Biochemist: The target is a transcriptional regulator: MGGLMHSTTTAFTHRGYLLNCAPARASDGSFQPYVVISRSSDGELVANRFFPSDLHFNDEDSAIAHARDWAVRWIDASSLTI

The starting binder is a nanobody: QVQLQESGGGLVQPGGSLRLSCAASGDTSGINVMGWYRQAPGHQRELVAVKFNEDFIGYTESVKGRFTISRDNARKMVYLQMNSLKPEDTAVYYCNAGRARDGLVILRENLYWGQGTQVTVSS

Predicted complex (target, then binder):
Amino acid sequence: MGGLMHSTTTAFTHRGYLLNCAPARASDGSFQPYVVISRSSDGELVANRFFPSDLHFNDEDSAIAHARDWAVRWIDASSLTI
Amino acid sequence: QVQLQESGGGLVQPGGSLRLSCAASGDTSGINVMGWYRQAPGHQRELVAVKFNEDFIGYTESVKGRFTISRDNARKMVYLQMNSLKPEDTAVYYCNAGRARDGLVILRENLYWGQGTQVTVSS
Repeated sequence: MGGLMHSTTTAFTHRGYLLNCAPARASDGSFQPYVVISRSSDGELVANRFFPSDLHFNDEDSAIAHARDWAVRWIDASSLTI
Repeated sequence: QVQLQESGGGLVQPGGSLRLSCAASGDTSGINVMGWYRQAPGHQRELVAVKFNEDFIGYTESVKGRFTISRDNARKMVYLQMNSLKPEDTAVYYCNAGRARDGLVILRENLYWGQGTQVTVSS
């Protein structure tokens, strides 16, 4: 396995959901945030979120964080709605 | 109701190519997300490629540079061109389609699936 130098964590868990936040890569090398949300217990796909098309980040970690932060807030809000 | 039908799967040698097709029929108004997922035996279904409008195309890392998603709105078709195929690409490939609102697709409410087409990469 490679070391910590190449490893960028793109998947997270929150309240029983898996958040796959691997960004899309634009032609200019920048990163577009994107998230796929599934249920941890059975892998059932729950939602995809596409962010505004002009939202690009120069570094991968920023795009990941943006998508993760949105997904966490979305899950929290959806839990309140039942 | 939207119906999706995949075609184009098959058996191919490593290094080969396949083009998957997905035909959409029924009430396709508002469909702005189309994509491909795959599922190998004993694994969860995983994203392969997704296209949202003209501005967003996403691929899972293992297929970048080898697979290309495209869409023909006039024919109500989406395609997956698969080049440089590897044994690890072996799976049932599913087309999906959905209606995103503010970039969000909730799968149980706004996403439709085809029945799948088998792709087998073996020497």

How does it sit?

Structural biologist: Every structure and binding outcome here is a computer prediction, not a measurement. With each chain numbered sequentially, the binder's CDR3 runs along a target strand, G103, V105 and L107 making backbone hydrogen bonds with target F50, N48 and V46. Binder L104 reaches the target's helical W70 and W74, while CDR2 covers target Y34 and F50.

Biochemist: How does the first trial, F52→L in the binder's CDR2, affect affinity?

Structural biologist: No discernible effect is predicted. Leucine rests against target F50 as phenylalanine does, suggesting that contact needs no ring. The starting design remains the template, our best so far.

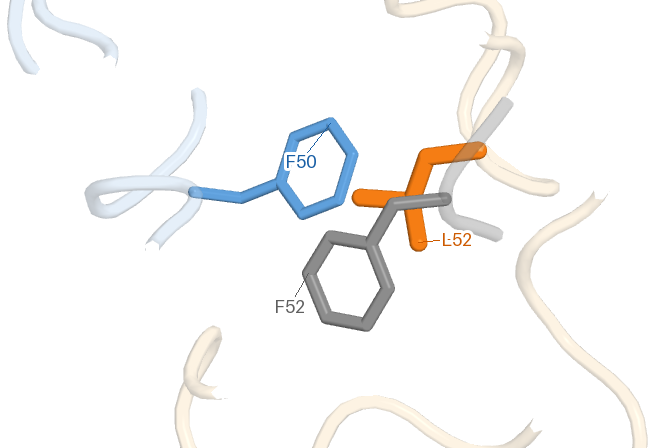
F52→L beside target F50, with the old side chain gray, the new one orange and target residues blue. These views use one predicted model apiece and draw its polar contacts as dashes; only those that persist from model to model count as bonds in the text.

Biochemist: Does G103→L + L104→Y + L107→H improve binding?

Structural biologist: No, a regression is predicted. The original residues grip the target's strand and both helical tryptophans. The variant has no reliable placement, so I cannot single out a cause.

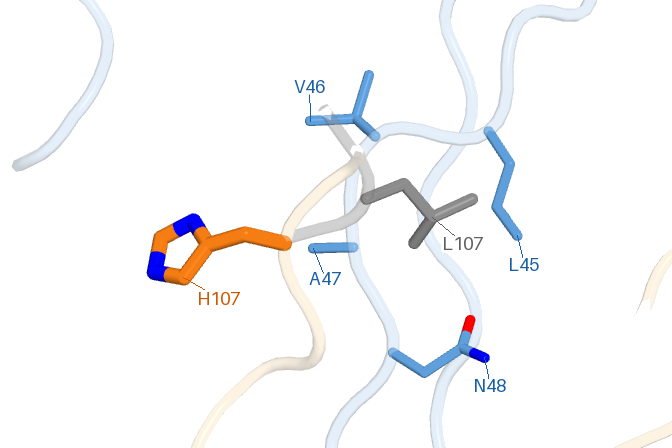
L107→H beside target L45, V46, A47 and N48.

Biochemist: Is the binder worse after F56→I + G103→S + L107→Y?

Structural biologist: Yes, it is expected to bind worse. Binder F56 normally lies against target A24, Q32, Y34 and F50, and the other two pair with the strand. Either patch might suffer, but the new pose is uncertain.

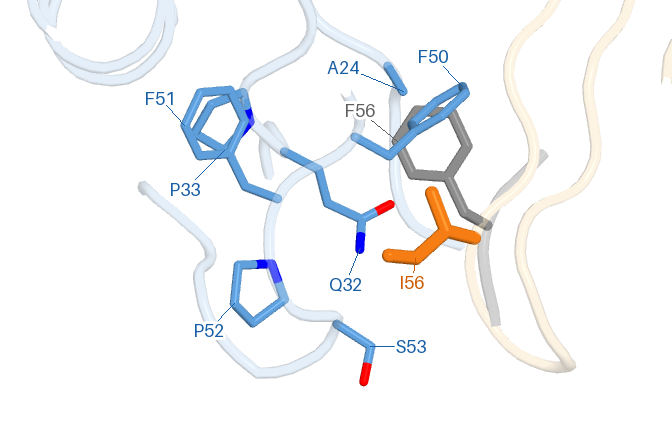
F56→I near target A24, Q32 and F50.

Biochemist: What does V33→M + G103→I do to affinity?

Structural biologist: Predicted affinity decreases. Both original residues meet target F50, so larger side chains may crowd it, though no dependable pose confirms that.

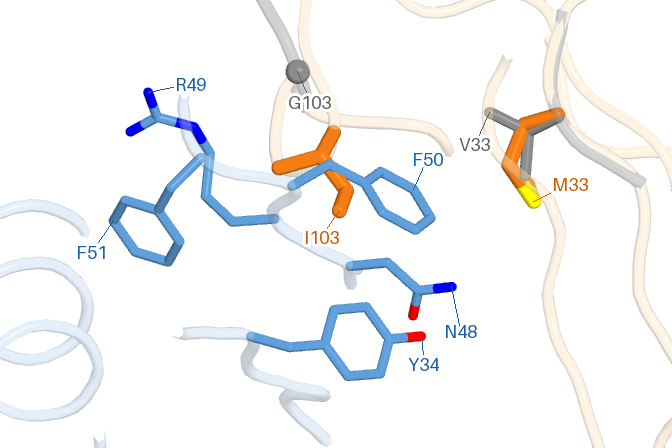
V33→M + G103→I overlaid on the template's pose, near target Y34, R49 and F50.

Biochemist: Is F52→W + D102→P an improvement?

Structural biologist: No, modelled binding worsens, and the placement is unresolved. Tryptophan adds bulk beside target F50, while proline could disturb the backbone hydrogen bond from binder D102 to target R49.

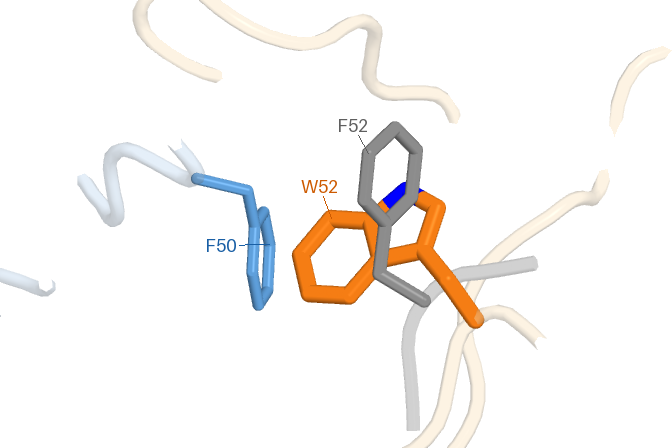
F52→W overlaid on the template's pose, beside target F50.

Biochemist: Does F56→Y + I106→P bind worse than the template?

Structural biologist: Yes, by prediction. Binder I106 touches target W74 and sits between two strand-pairing residues, where proline could distort the backbone. The new contacts are uncertain, and the tyrosine may also contribute.

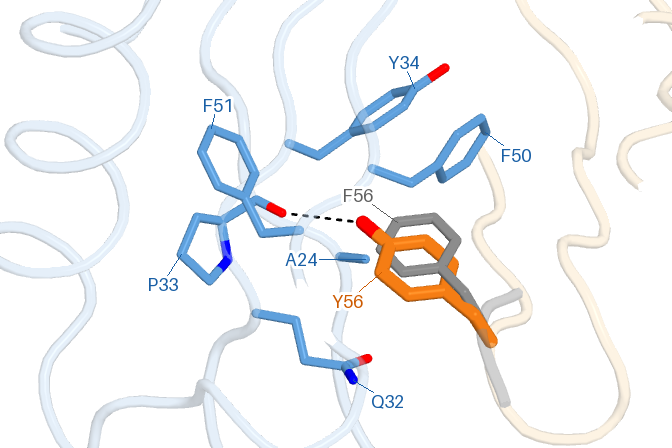
F56→Y near target A24, Q32, Y34 and F50.

Biochemist: How does affinity respond to F56→M + G103→Y + L104→R?

Structural biologist: It is predicted to fall. CDR2 loses a ring, the glycine gains bulk, and a charge replaces the leucine against target W70 and W74. Without a trustworthy pose, any could be responsible.

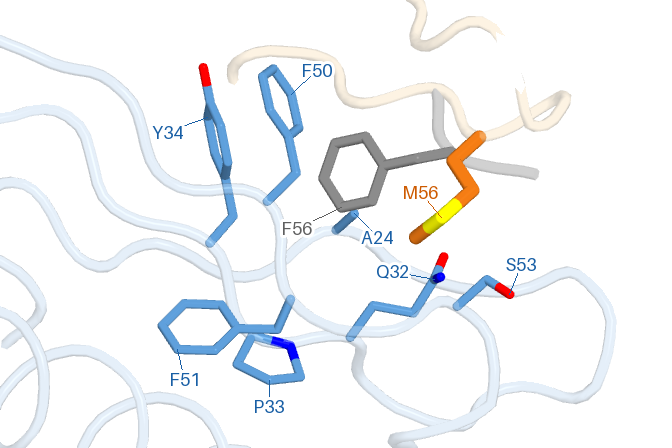
F56→M overlaid on the template's pose, near target A24, Q32, Y34 and F50.

Biochemist: Does N110→Q in CDR3 improve binding?

Structural biologist: Yes, an improvement is predicted, and this becomes the template. Neither amide touches the target steadily. Elsewhere, binder Q44 gains contact with target G43, and binder F56 shifts from target A24 toward F51 and S53, but these changes offer no clear explanation.

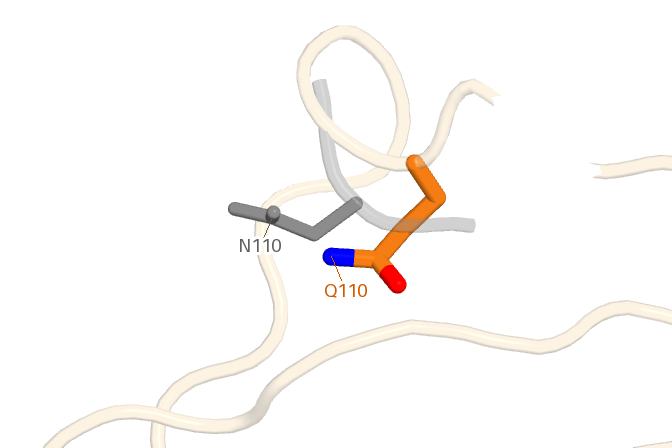
N110→Q, with no target residue close enough to draw.

Biochemist: Is binding worse with G103→E alone?

Structural biologist: Yes, far worse in the prediction, with no reliable pose. Glycine's small size or backbone flexibility probably enables its hydrogen bond with target F50.

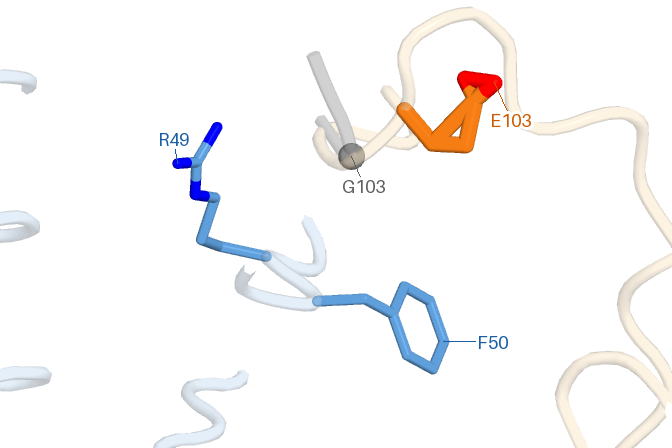
G103→E beside target R49 and F50.

Biochemist: What is the effect of F56→A + D102→E + L104→I?

Structural biologist: Computed affinity drops sharply. Alanine removes the ring lying along target F50 through S53, and the others alter residues meeting target R49 and the tryptophans. Lost packing is plausible, but the variant cannot be placed confidently.

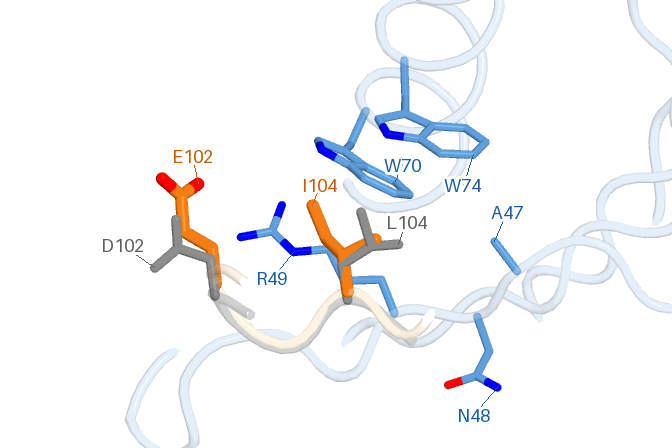
D102→E + L104→I near target R49, W70 and W74.

Biochemist: Does M34→V + G58→F + L107→I represent an improvement?

Structural biologist: Yes, a large predicted one, and all three carry forward. Binder G58 only grazes the target, whereas phenylalanine covers target A22, P23, A24 and Y34. Binder I107 keeps leucine's strand contacts, and binder position 34 makes no steady contact either way. Filling that nonpolar patch seems the likeliest reason, although this trial does not isolate it.

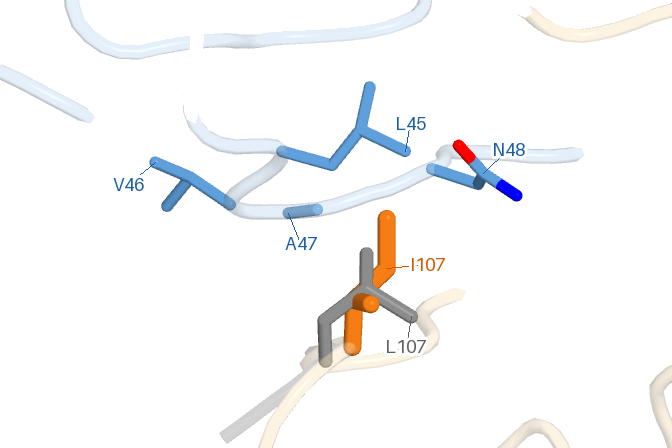
L107→I beside target L45, V46, A47 and N48.

Biochemist: Is the binder worse after I107→E + L111→S?

Structural biologist: No, it is predicted to bind better and becomes the template. Glutamate keeps the backbone bond to target V46 and contact with L45, but loses A47. Binder position 111 has no steady contact before or after, so the contacts leave the gain unexplained.

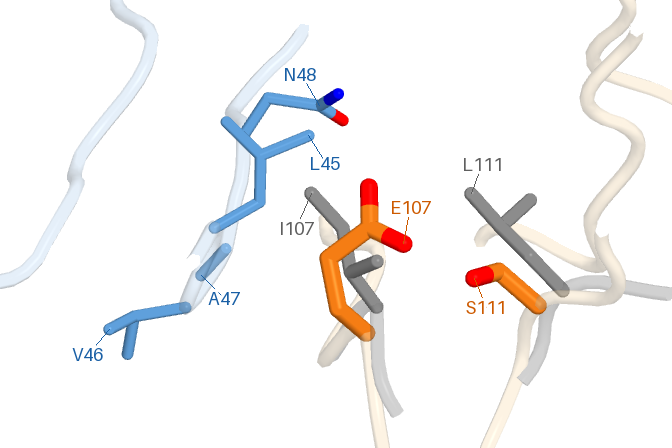
I107→E + L111→S with target L45, V46, A47 and N48.

Biochemist: How does F52→K + E107→I affect affinity?

Structural biologist: Modelled affinity increases, and both substitutions are kept. Isoleucine recovers contact with target A47, while lysine still leans on target F50, presumably through its hydrocarbon stretch. Either could supply the gain.

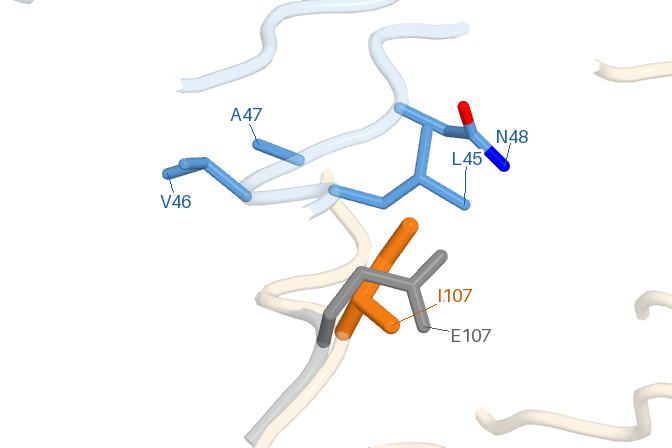
E107→I beside target L45, V46, A47 and N48.

Biochemist: Does I57→T + L104→R improve on that?

Structural biologist: No, a large regression is predicted. Binder position 57 only brushes target A24 either way. At 104, arginine gives up target W70 and W74 and bonds to target F50's backbone, while binder D102 moves from target R49 toward S53. This suggests CDR3 slips without its hydrophobic anchor.

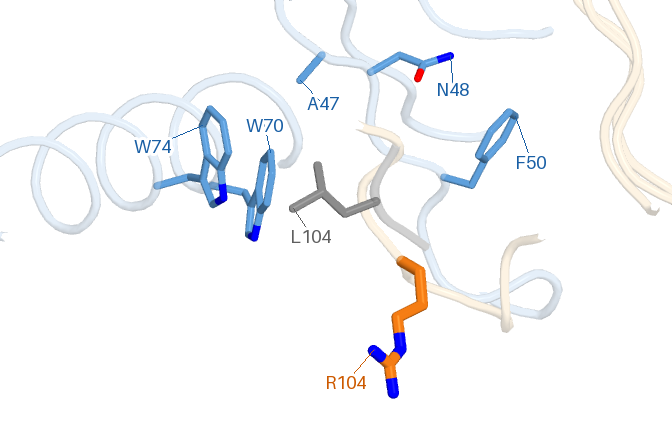
L104→R with target F50, W70 and W74.

Biochemist: Is F58→K + I107→E worse than the template?

Structural biologist: Yes, it is expected to bind far worse. Lysine reaches the same four target residues as phenylalanine, but probably suits that nonpolar surface poorly. Glutamate again loses target A47, yet it appeared in an earlier improvement, so suspicion falls more on lysine.

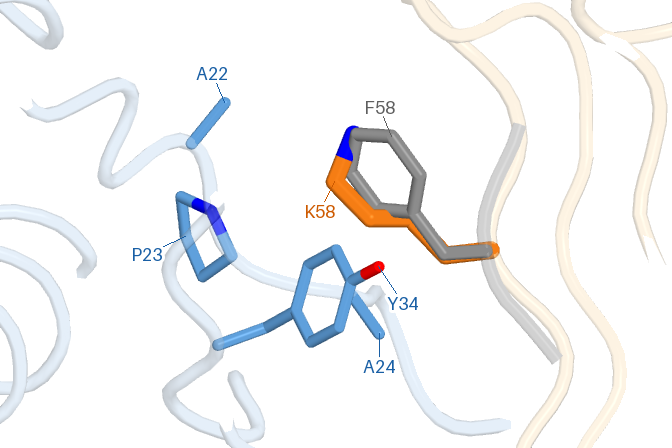
F58→K against target A22, P23, A24 and Y34.

Biochemist: What happens to affinity with G103→Y + L104→N?

Structural biologist: It falls steeply in the prediction. The backbone bond with target F50 passes from binder position 103 to 104, tyrosine meets target R49, and asparagine leaves the tryptophans. The loop appears to shift out of register.

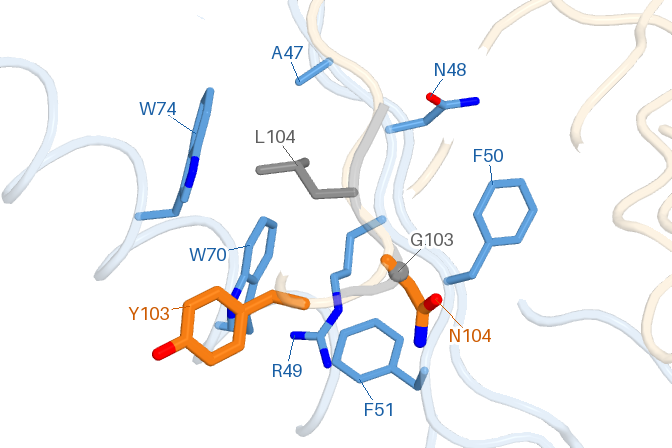
G103→Y + L104→N with target R49, F50, W70 and W74.

Biochemist: Is R101→E + I107→E an improvement?

Structural biologist: No, computed binding is far worse, with no dependable pose. Binder R101 has no steady target contact, and glutamate at 107 was tolerated before, so contacts explain little. The added negative charge might unsettle CDR3.

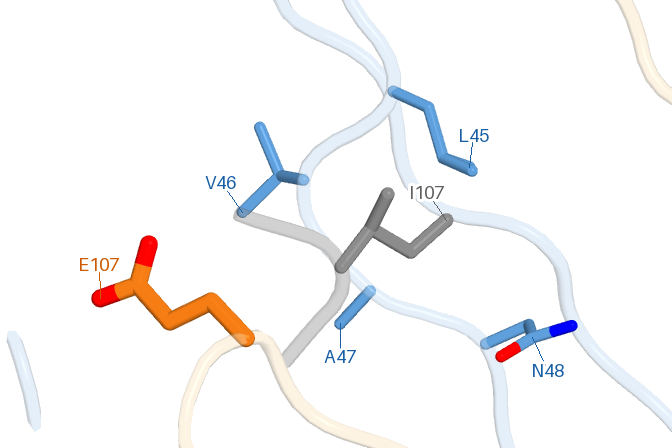
I107→E beside target L45, V46, A47 and N48.

Biochemist: Does V33→W + F58→V + I107→L leave the binder worse off?

Structural biologist: Yes, much worse, as modelled. Tryptophan still meets target F50, valine misses target P23, and leucine trades target L45 for N48. Binder L47 also loses target Y34, and CDR2 forms new hydrogen bonds with target R25 and S27. The binder seems to shift, with no single substitution clearly responsible.

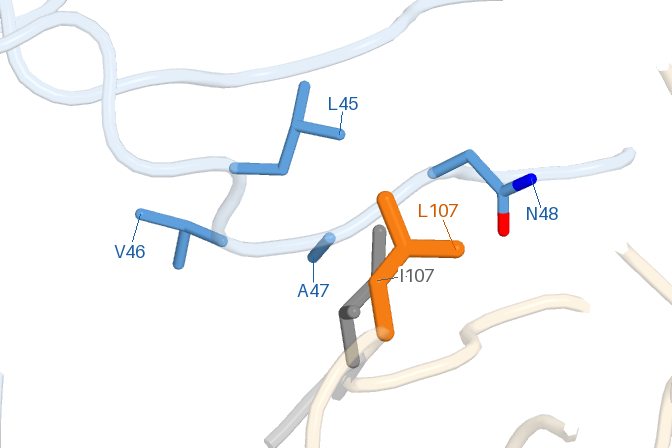
I107→L beside target L45, V46, A47 and N48.

Biochemist: What effect does D55→N have?

Structural biologist: Predicted affinity is essentially unchanged, so the template stays. Asparagine still touches target S53, but the hydrogen bond there gives way to a backbone bond with target Q32, perhaps an even exchange.

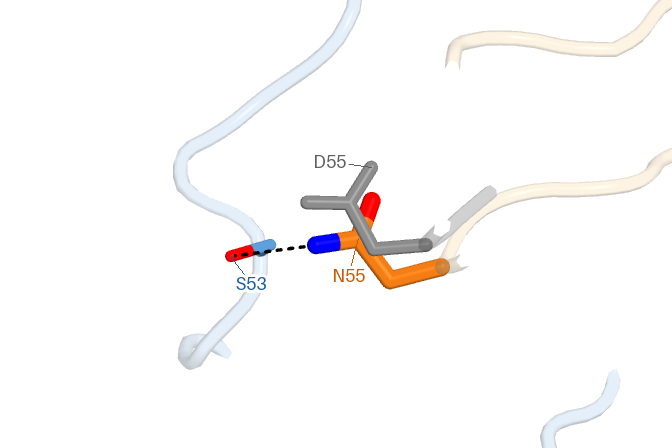
D55→N beside target S53.

Biochemist: Which design is best overall?

Structural biologist: The one carrying M34→V + F52→K + G58→F + L107→I + N110→Q + L111→S. It has a confidently modelled interface and is predicted to bind far better than the start.

Its sequence is: QVQLQESGGGLVQPGGSLRLSCAASGDTSGINVVGWYRQAPGHQRELVAVKKNEDFIFYTESVKGRFTISRDNARKMVYLQMNSLKPEDTAVYYCNAGRARDGLVIIREQSYWGQGTQVTVSS

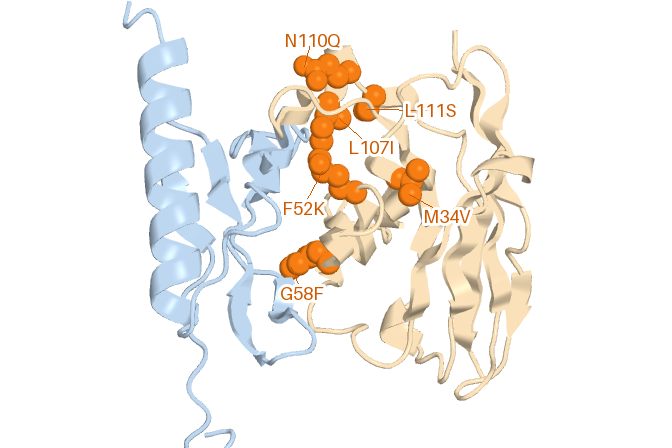
The final complex, with the target pale blue, the binder pale orange and side chains that differ from the start as orange spheres.

Biochemist: What does this target want from a binder?

Structural biologist: The predictions favor a CDR3 that pairs its backbone with target V46, N48 and F50. That means glycine at binder position 103, leucine at 104 against target W70 and W74, and nonpolar V105, I106 and I107 alongside, though 107 can accept other side chains.

They also favor aromatic rings at binder positions 56 and 58, covering the target surface from A22 through A24 to Y34 and F50. Binder positions 52 and 55 look more permissive, and Q110 is favored without an evident contact.

They argue against replacing binder G103 above all. On the weaker evidence of combined substitutions, they also disfavor polar or charged residues at 104, proline at 102 or 106, glutamates at both 101 and 107, and giving up the ring at 56 or 58.